User: A tryptophan flanked by two prolines marks a loop on my target, a NUDIX hydrolase from Micrococcales.

The target: MPGDHRQDADGPRLIDARDDPPWLPPGSRAEIWASSAAPRPTGLVRLALRRDDAVFCAPREDGRLDLPTRAVAPDDPDGHGAARALARDILGEPGALTGPIGFVRNVVPDPDAGYPWPVPLAHFTLWAATGGPAVPGEWLPLAVDSPLRDQHWFPLLAS

The starting nanobody: QVQLQESGGGLVQAGGSLRLSCAVSGSISSYDALGWYRQAPGKQREFVASIILGGWTNYRDSVKGRFTISRDNAKNTVYLQMNSLKPEDTAVYYCNAQDARDAGGRGGDQYWGQGTQVTVSS

Here is the predicted structure of the unmutated complex.
């Protein structure tokens, strides 16, 4: 082999970033990354279960439909355990995960600002899966006029 | 209606301890985050401690190692154990909950208790 073997990296790709978003403390930044890596620390995982141009959604505690979610414990800092448990809950079996596809990263440099997720970096990671849901929910479209289009993770499924 | 009710405040000598409790109406698990803030007379309300649904905790630097936040999901209660209290800890302490409206980092509506007075005498 040549002494330099370049791989087409699946390394993180920045999709979007916003400085000083109004939902974060002053001086903070919100980022969206496409990545096959599970970053640390992750505060919450989402499950992306696709069928054609639709994704499975379930009601959150407030009744709004979102991708299924699971909170991540500190002893599972990349959220892999939470993602497996979430797949088990939604699909009946944990083995359907195919891996991370991206994350939101909130950069909050002020530890006294009252931001409740991990500081200075909090990640919210999207995990892909296959199979059919074993729980009630709806299949919502991923088209440009999707009702999901304003969700911060939506560009990860359009890419 | 979300209702938060604090208890456990009082007068204590410097170096002493208090445990605050906050009873949360409904299921405590429906909130992304629970926390404690405090406000001394003439000052802005300031963050003290938080705990998110998965168990991550954050603390204001000045209370790290002295205060411990915890939750009991079965009792729908969040606690603040305050040790090695100092006169500068004197304030009204407020319980706070942030709902899961925008789970994954954009925050949601916040809800506040009525507060409980903590007074630390020297």
């Amino acid at each position: 082999m040549p002494g330099d073997h370049r791989q087409d990296a699946d390394g993180p790709r920045l999709i979007d970033a916003r400085d000083d978003p109004p939902w974060l403390p002053p001086g903070s930044r919100a980022e969206i990354w496409a990545s096959s890596a599970a970053p640390r620390p992750t505060g919450l995982v989402r499950l992306a279960l696709r069928r054609d141009d639709a994704v499975f959604c379930a009601p959150r505690e407030d009744g709004r439909l979102d991708l299924p979610t699971r909170a991540v414990a500190p002893d599972d800092p990349d959220g892999h355990g939470a993602a497996r448990a979430l797949a088990r809950d939604i699909l009946g079996e944990p083995g359907a995960l195919t891996g991370p596809i991206g994350f939101v990263r909130n950069v909050v440099p002020d530890p006294d600002a009252g931001y409740p997720w991990p500081v200075p970096l909090a990640h919210f990671t999207l995990w892909a899966a296959t199979g059919g849901p074993a729980v009630p929910g709806e299949w919502l479209p991923l088209a440009v006029d999707s009702p999901l289009r304003d969700q911060h993770w939506f560009p990860l499924l359009a890419s | 209606q979300v209702q938060l009710q604090e208890s456990g405040g009082g007068l204590v000598q410097a170096g002493g301890s208090l445990r605050l409790s906050c009873a949360v109406s409904g299921s405590i698990s429906s909130y992304d985050a629970l926390g404690w803030y405090r406000q001394a007379p003439g000052k802005q309300r300031e963050f003290v401690a938080s705990i998110i649904l998965g168990g991550w905790t954050n603390y204001r630097d000045s209370v790290k190692g002295r205060f411990t936040i915890s939750r009991d999901n079965a009792k729908n209660t969040v606690y603040l154990q305050m040790n090695s209290l100092k006169p500068e800890d004197t304030a009204v302490y407020y319980c706070n909950a942030q709902d899961a409206r925008d789970a994954g980092g954009r925050g949601g509506d916040q809800y506040w208790g009525q507060g409980t007075q903590v007074t630390v005498s020297s």

Model: Every structure and binding effect here is a computational prediction, not a measurement. Numbering is sequential along each chain. Swapped residues are the binder's, and the residues they touch are the target's.

User: Ile52 in CDR2 rests against Pro116 and Trp117. Does Ile52Val make the binder stick better?

Model: Yes, predicted binding improves. The shorter valine keeps both partners, so the contacts don't explain the gain. This candidate becomes the running best.

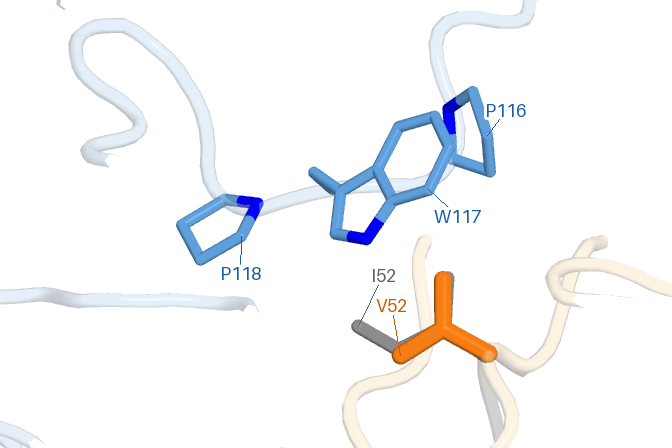
Ile52Val beside target Pro116, Trp117 and Pro118, with the old side chain gray, the new orange and the target blue. The close-ups each come from a single predicted structure, whose polar contacts are dashed; the text counts only contacts that most of the models share.

User: Tyr31 in CDR1 has no stable partner, and Gly54 in CDR2 grazes Ala71 through Pro74. Tighter or looser after Tyr31Ser with Gly54Ala?

Model: Tighter, as modelled, and both carry forward. Ser31 brushes Leu44, Ala71 and Trp117, while Ala54 settles on Ala71. Binder Ala100 gains a backbone hydrogen bond to Trp117, though binder Asp32, Ser50 and Leu53 lose contacts. The loops may seat better, but neither swap can take sole credit.

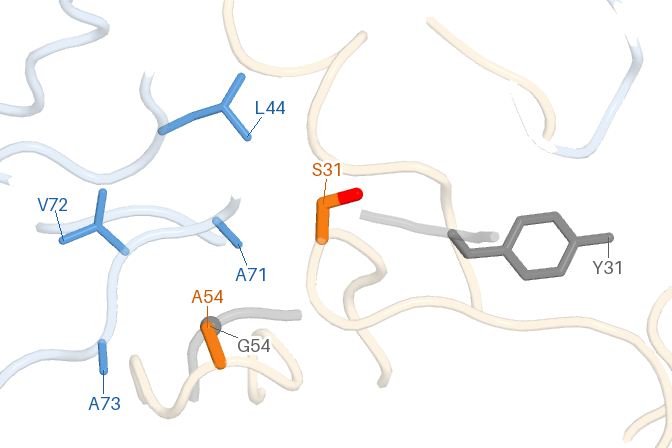
Gly54Ala and Tyr31Ser near target Leu44, Ala71, Val72 and Ala73.

User: Ser30 skims Ala71, and Gly55 skims Pro74. Does Ser30Thr with Gly55His retain less affinity than the running best?

Model: Yes, far less is predicted. Thr30 loses contact, His55 lies against Ala73 and Pro74, and binder Ala54 and Trp56 leave Ala71 and Pro41, respectively. Histidine may crowd the CDR2 turn.

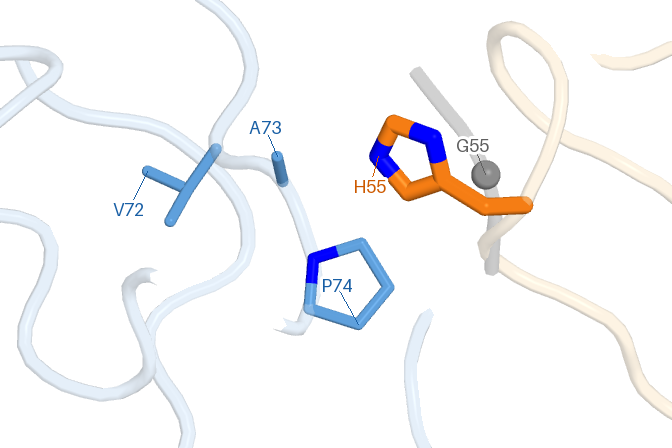
Gly55His beside target Val72, Ala73 and Pro74.

User: Ala33 sits on Pro116, and Gly105 in CDR3 grazes Trp23 and His152. Should Ala33Phe with Gly105Phe keep, gain or lose binding?

Model: It is expected to lose a great deal. Phe33 still meets Pro116, and Phe105 covers Trp23, Leu24 and Pro25. The added contacts don't explain the loss, though a ring may be too bulky at position 33.

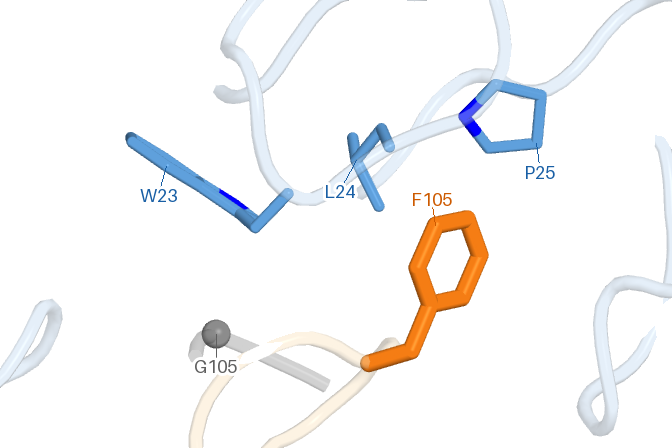
Gly105Phe near target Trp23, Leu24 and Pro25, with the old binder overlaid on the new pose.

User: Ser29 brushes Glu61, and Val52 touches Pro116 and Trp117. Does Ser29Thr with Val52Ile strengthen the hold?

Model: No, computed binding stays roughly where it was. Both conservative swaps keep the same partners, and neither carries forward.

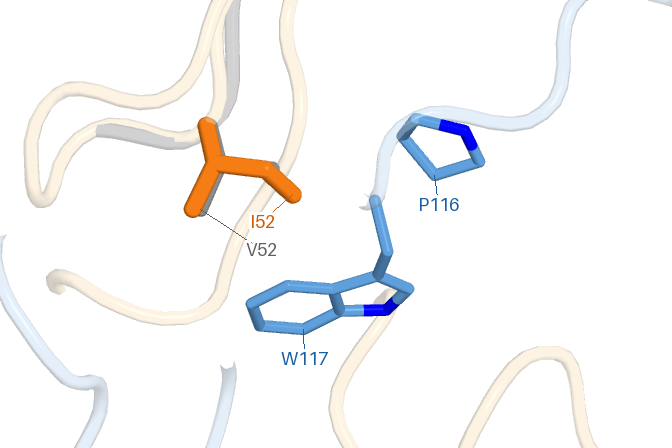
Val52Ile beside target Pro116 and Trp117.

User: Ser27 has no regular partner, while Asp102 in CDR3 forms salt bridges with target Arg60 and Arg64. Does Ser27Gly with Asp102Ser stick better?

Model: No, predicted binding worsens. Neither new residue holds a contact, and binder Arg101 leaves Leu44. Removing the negative charge that faces two arginines is the likely cause.

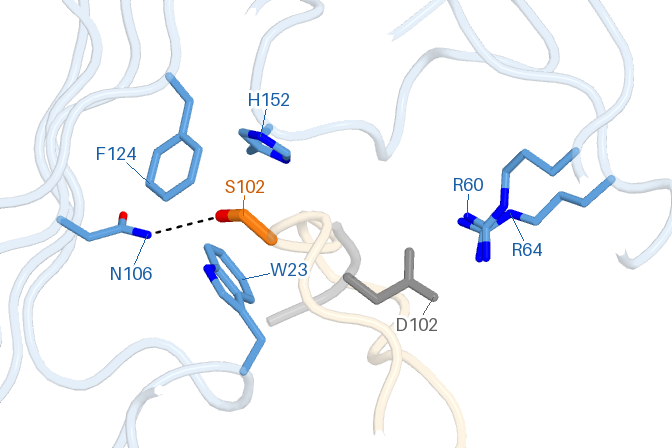
Asp102Ser with nearby target residues, including Arg60 and Arg64.

User: Gly107 makes no lasting contact. Tighter or looser after Gly107Pro?

Model: Neither, really, in the prediction. Proline reaches Trp23, apparently to little benefit, and the running best stands.

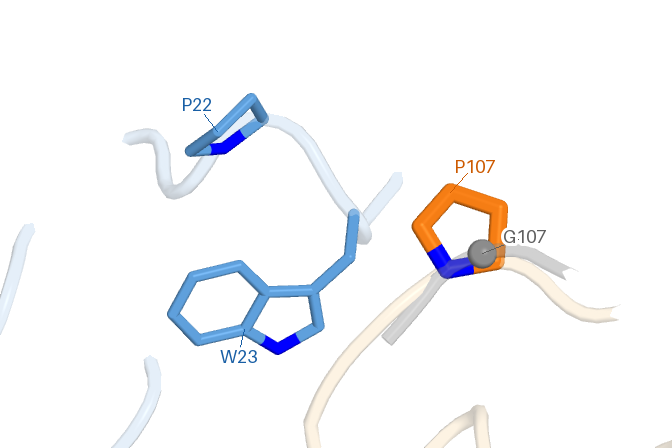
Gly107Pro near target Pro22 and Trp23.

User: Ser29 grazes Glu61, and Asn58 in CDR2 hydrogen-bonds to the backbone of Tyr115, Pro116 and Trp117. Does Ser29Asn with Asn58Ser retain less affinity?

Model: Yes, it is predicted to retain less. Asn29 gains a hydrogen bond to Glu61, but Ser58 bonds only to Tyr115. Serine probably cannot span the backbone as the longer amide does.

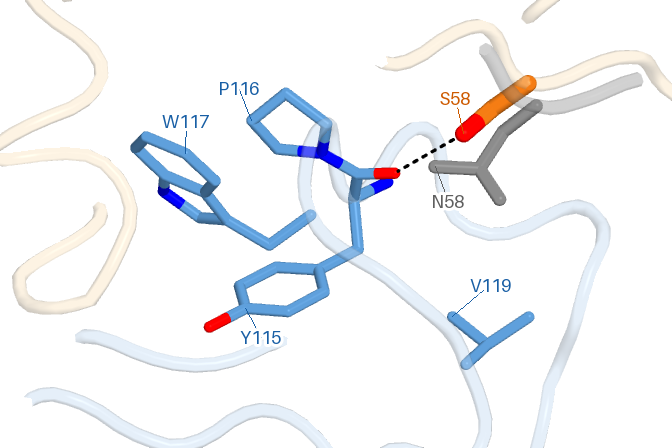
Asn58Ser beside target Tyr115, Pro116, Trp117 and Val119.

User: Ser31 lightly touches Leu44, Ala71 and Trp117, and Ala33 meets Pro116. Should Ser31Gly with Ala33Thr keep, gain or lose binding?

Model: A large loss is expected. Gly31 brushes only Ala71, Thr33 stays on Pro116, and binder Arg101 slips off Thr69. Glycine may loosen CDR1, or branched threonine may fit poorly.

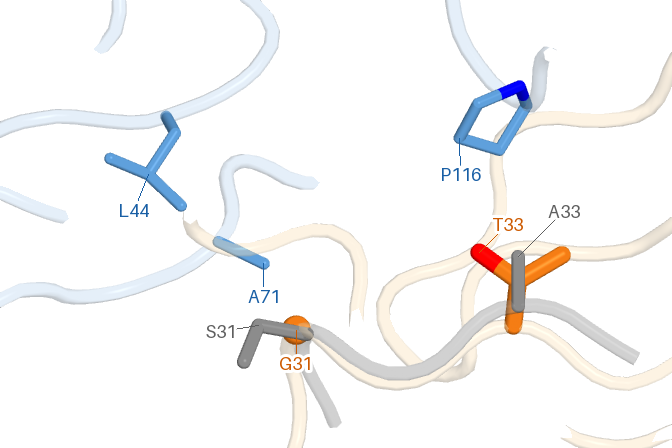
Ser31Gly and Ala33Thr near target Leu44, Ala71 and Pro116.

User: Take that same Ser31, plus Gly105 by Trp23 and His152. Does Ser31Tyr with Gly105Asn strengthen the hold?

Model: No, modelled binding gets far weaker, with no reliable pose to inspect. Restoring the bulky tyrosine may undo the earlier seating of the loops, but its effect isn't isolated.

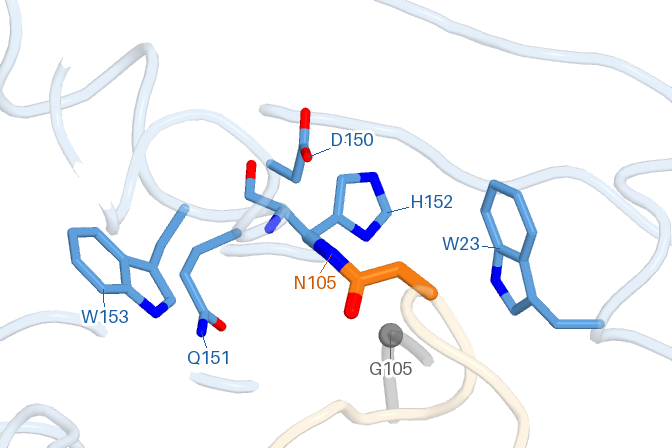
Gly105Asn near target Trp23 and Asp150 through Trp153.

User: Val52 lies against Pro116 and Trp117. Does Val52Ile alone make the binder stick better?

Model: No, predicted binding hardly moves, and valine stays. Isoleucine touches the same pair, so valine's earlier advantage may depend on the surrounding sequence.

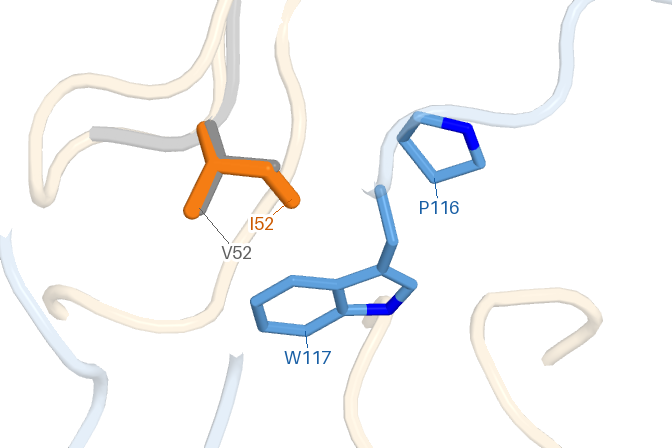
Val52Ile against target Pro116 and Trp117.

User: Gly105 only skims Trp23 and His152. Tighter or looser after Gly105Val?

Model: Neither, as computed, so glycine stays. Valine leans on Trp23, and binder Arg101 gains a hydrogen bond to Thr69. There seems to be room for a side chain here, but little reward.

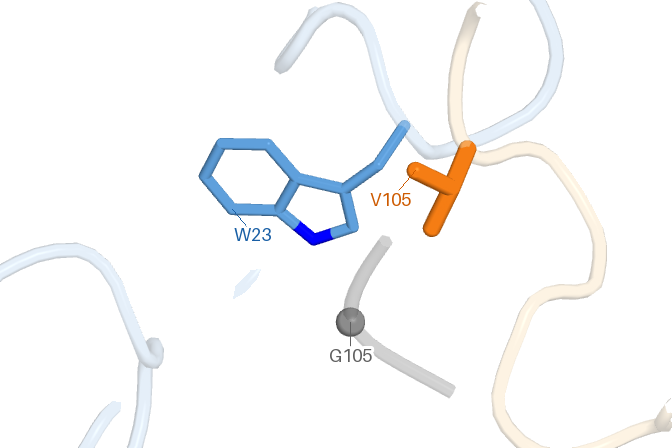
Gly105Val beside target Trp23, with the old binder overlaid on the new pose.

User: Ser30 grazes Ala71, and Gly108 has no settled partner. Does Ser30Gly with Gly108Ala retain less affinity?

Model: No, predicted affinity is about the same. Contacts are unchanged, suggesting both positions are peripheral, and the running best stands.

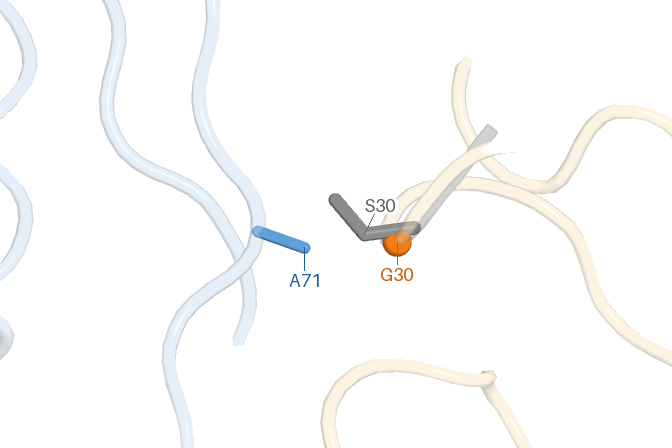
Ser30Gly near target Ala71.

User: Ala33 rests on Pro116, and Arg106 brushes Trp23. Should Ala33Glu with Arg106Tyr keep, gain or lose binding?

Model: It is expected to lose heavily. Glu33 still meets Pro116, and Tyr106 lies against Trp23. Phenylalanine, threonine and glutamate at position 33 all accompany large losses, suggesting limited room, although each comes with a second swap.

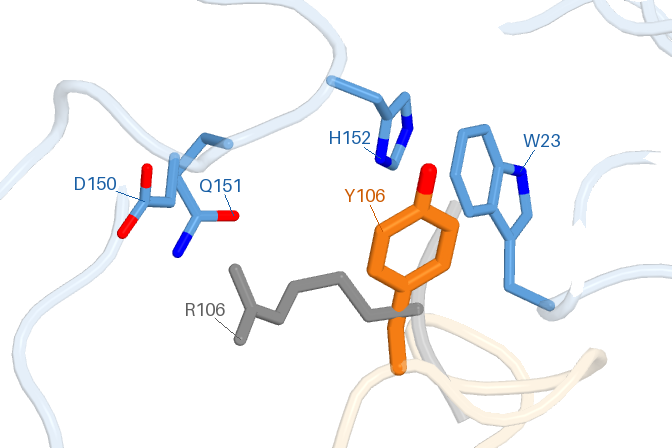
Arg106Tyr near target Trp23, Asp150, Gln151 and His152.

User: Leu34 in CDR1 has no stable contact, and Gln98 in CDR3 just reaches Gly114. Does Leu34Ile with Gln98Phe strengthen the hold?

Model: Yes, predicted binding strengthens, and both join the running best. Phe98 takes over from binder Ala33 on Pro116, and binder Arg101 hydrogen-bonds to Thr69. Aromatic rings pair well with proline, which may explain the gain, though Ile34 could help without touching the target.

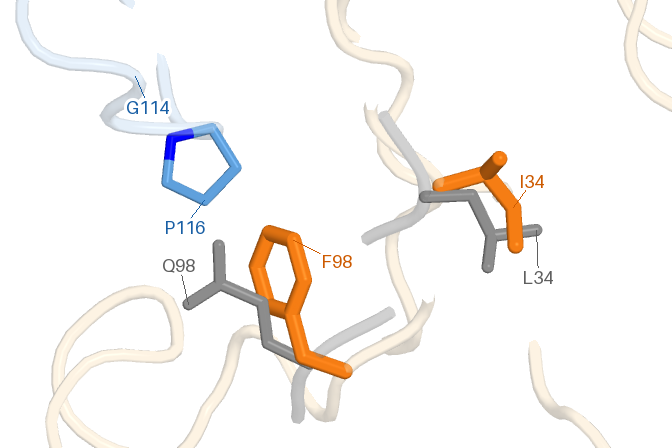
Gln98Phe and Leu34Ile with target Gly114 and Pro116.

User: Trp56 nestles among Pro41, Ala73, Pro74, Trp117 and Pro118 and hydrogen-bonds to the Val72 backbone. Arg101 touches target Leu44, Arg60 and Thr69 and forms a salt bridge with Glu61. Does Trp56Gln with Arg101Lys stick better?

Model: No, predicted binding is far worse, and no dependable pose emerges. Glutamine probably cannot fill the tryptophan's nonpolar niche, and lysine may miss arginine's hydrogen bonding.

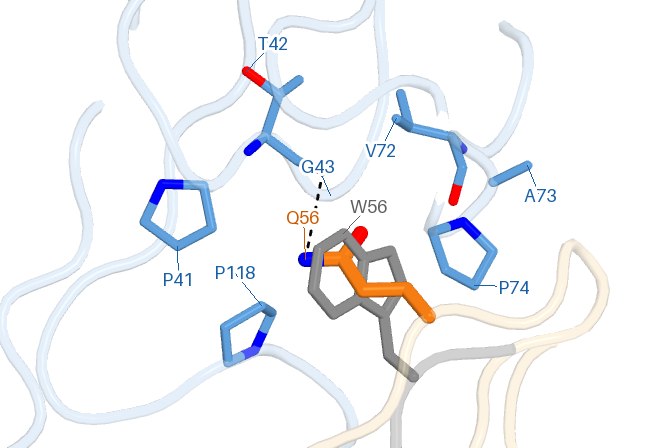
Trp56Gln among target residues including Pro41, Val72, Pro74 and Pro118.

User: Trp56 fills that niche, and Asp102 pairs with target Arg60 and Arg64. Tighter or looser after Trp56Val with Asp102Asn?

Model: Far looser, as modelled, with a pose too uncertain to read. Losing the broad ring, the negative charge or both could account for it.

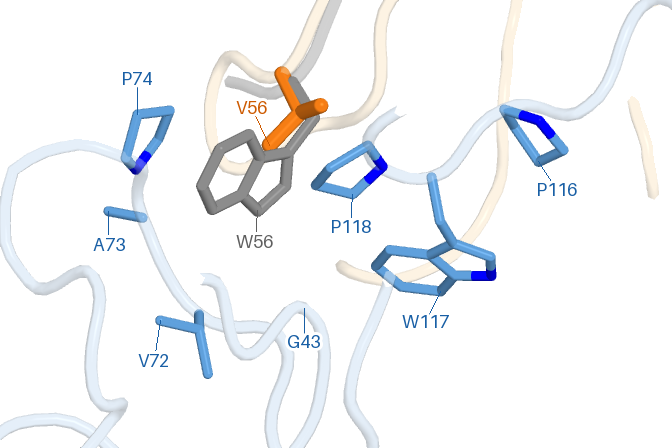
Trp56Val near target Val72, Pro74, Trp117 and Pro118, with the variant overlaid on the earlier design's pose.

User: Which candidate is best overall?

Model: The one carrying Tyr31Ser, Leu34Ile, Ile52Val, Gly54Ala and Gln98Phe, which is predicted to bind far better than the start, in a confidently modelled pose.

Its sequence: QVQLQESGGGLVQAGGSLRLSCAVSGSISSSDAIGWYRQAPGKQREFVASIVLAGWTNYRDSVKGRFTISRDNAKNTVYLQMNSLKPEDTAVYYCNAFDARDAGGRGGDQYWGQGTQVTVSS

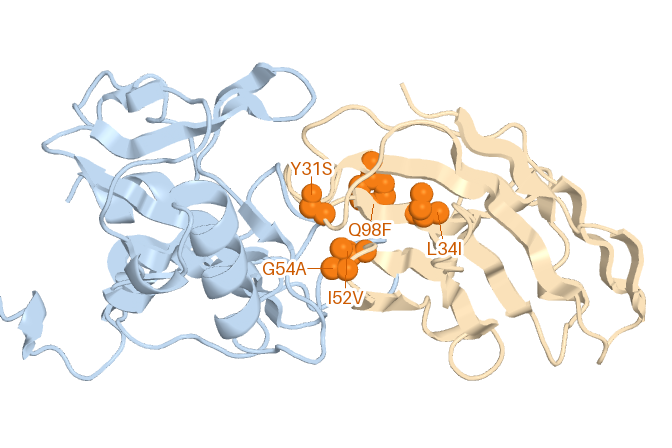
The final complex, with the target pale blue, the binder pale orange and changed side chains as orange spheres.

User: What does this target want from a binder?

Model: The predictions favor a grip around the target's Pro116 and Trp117. On the binder, that means a large aromatic at 56, an aromatic at 98, a compact nonpolar side chain at 52 and asparagine at 58 to bond with the backbone. They also favor complementary charges in CDR3, with Asp102 facing target Arg60 and Arg64, and Arg101 facing target Glu61.

Small residues look best at binder positions 31, 33, 54 and 55, namely serine, alanine, alanine and glycine. Avoid adding bulk there, shrinking Trp56 or Asn58, or neutralizing Asp102, bearing in mind that these cautions rest on paired swaps. Extra contact with target Trp23 brings no predicted gain.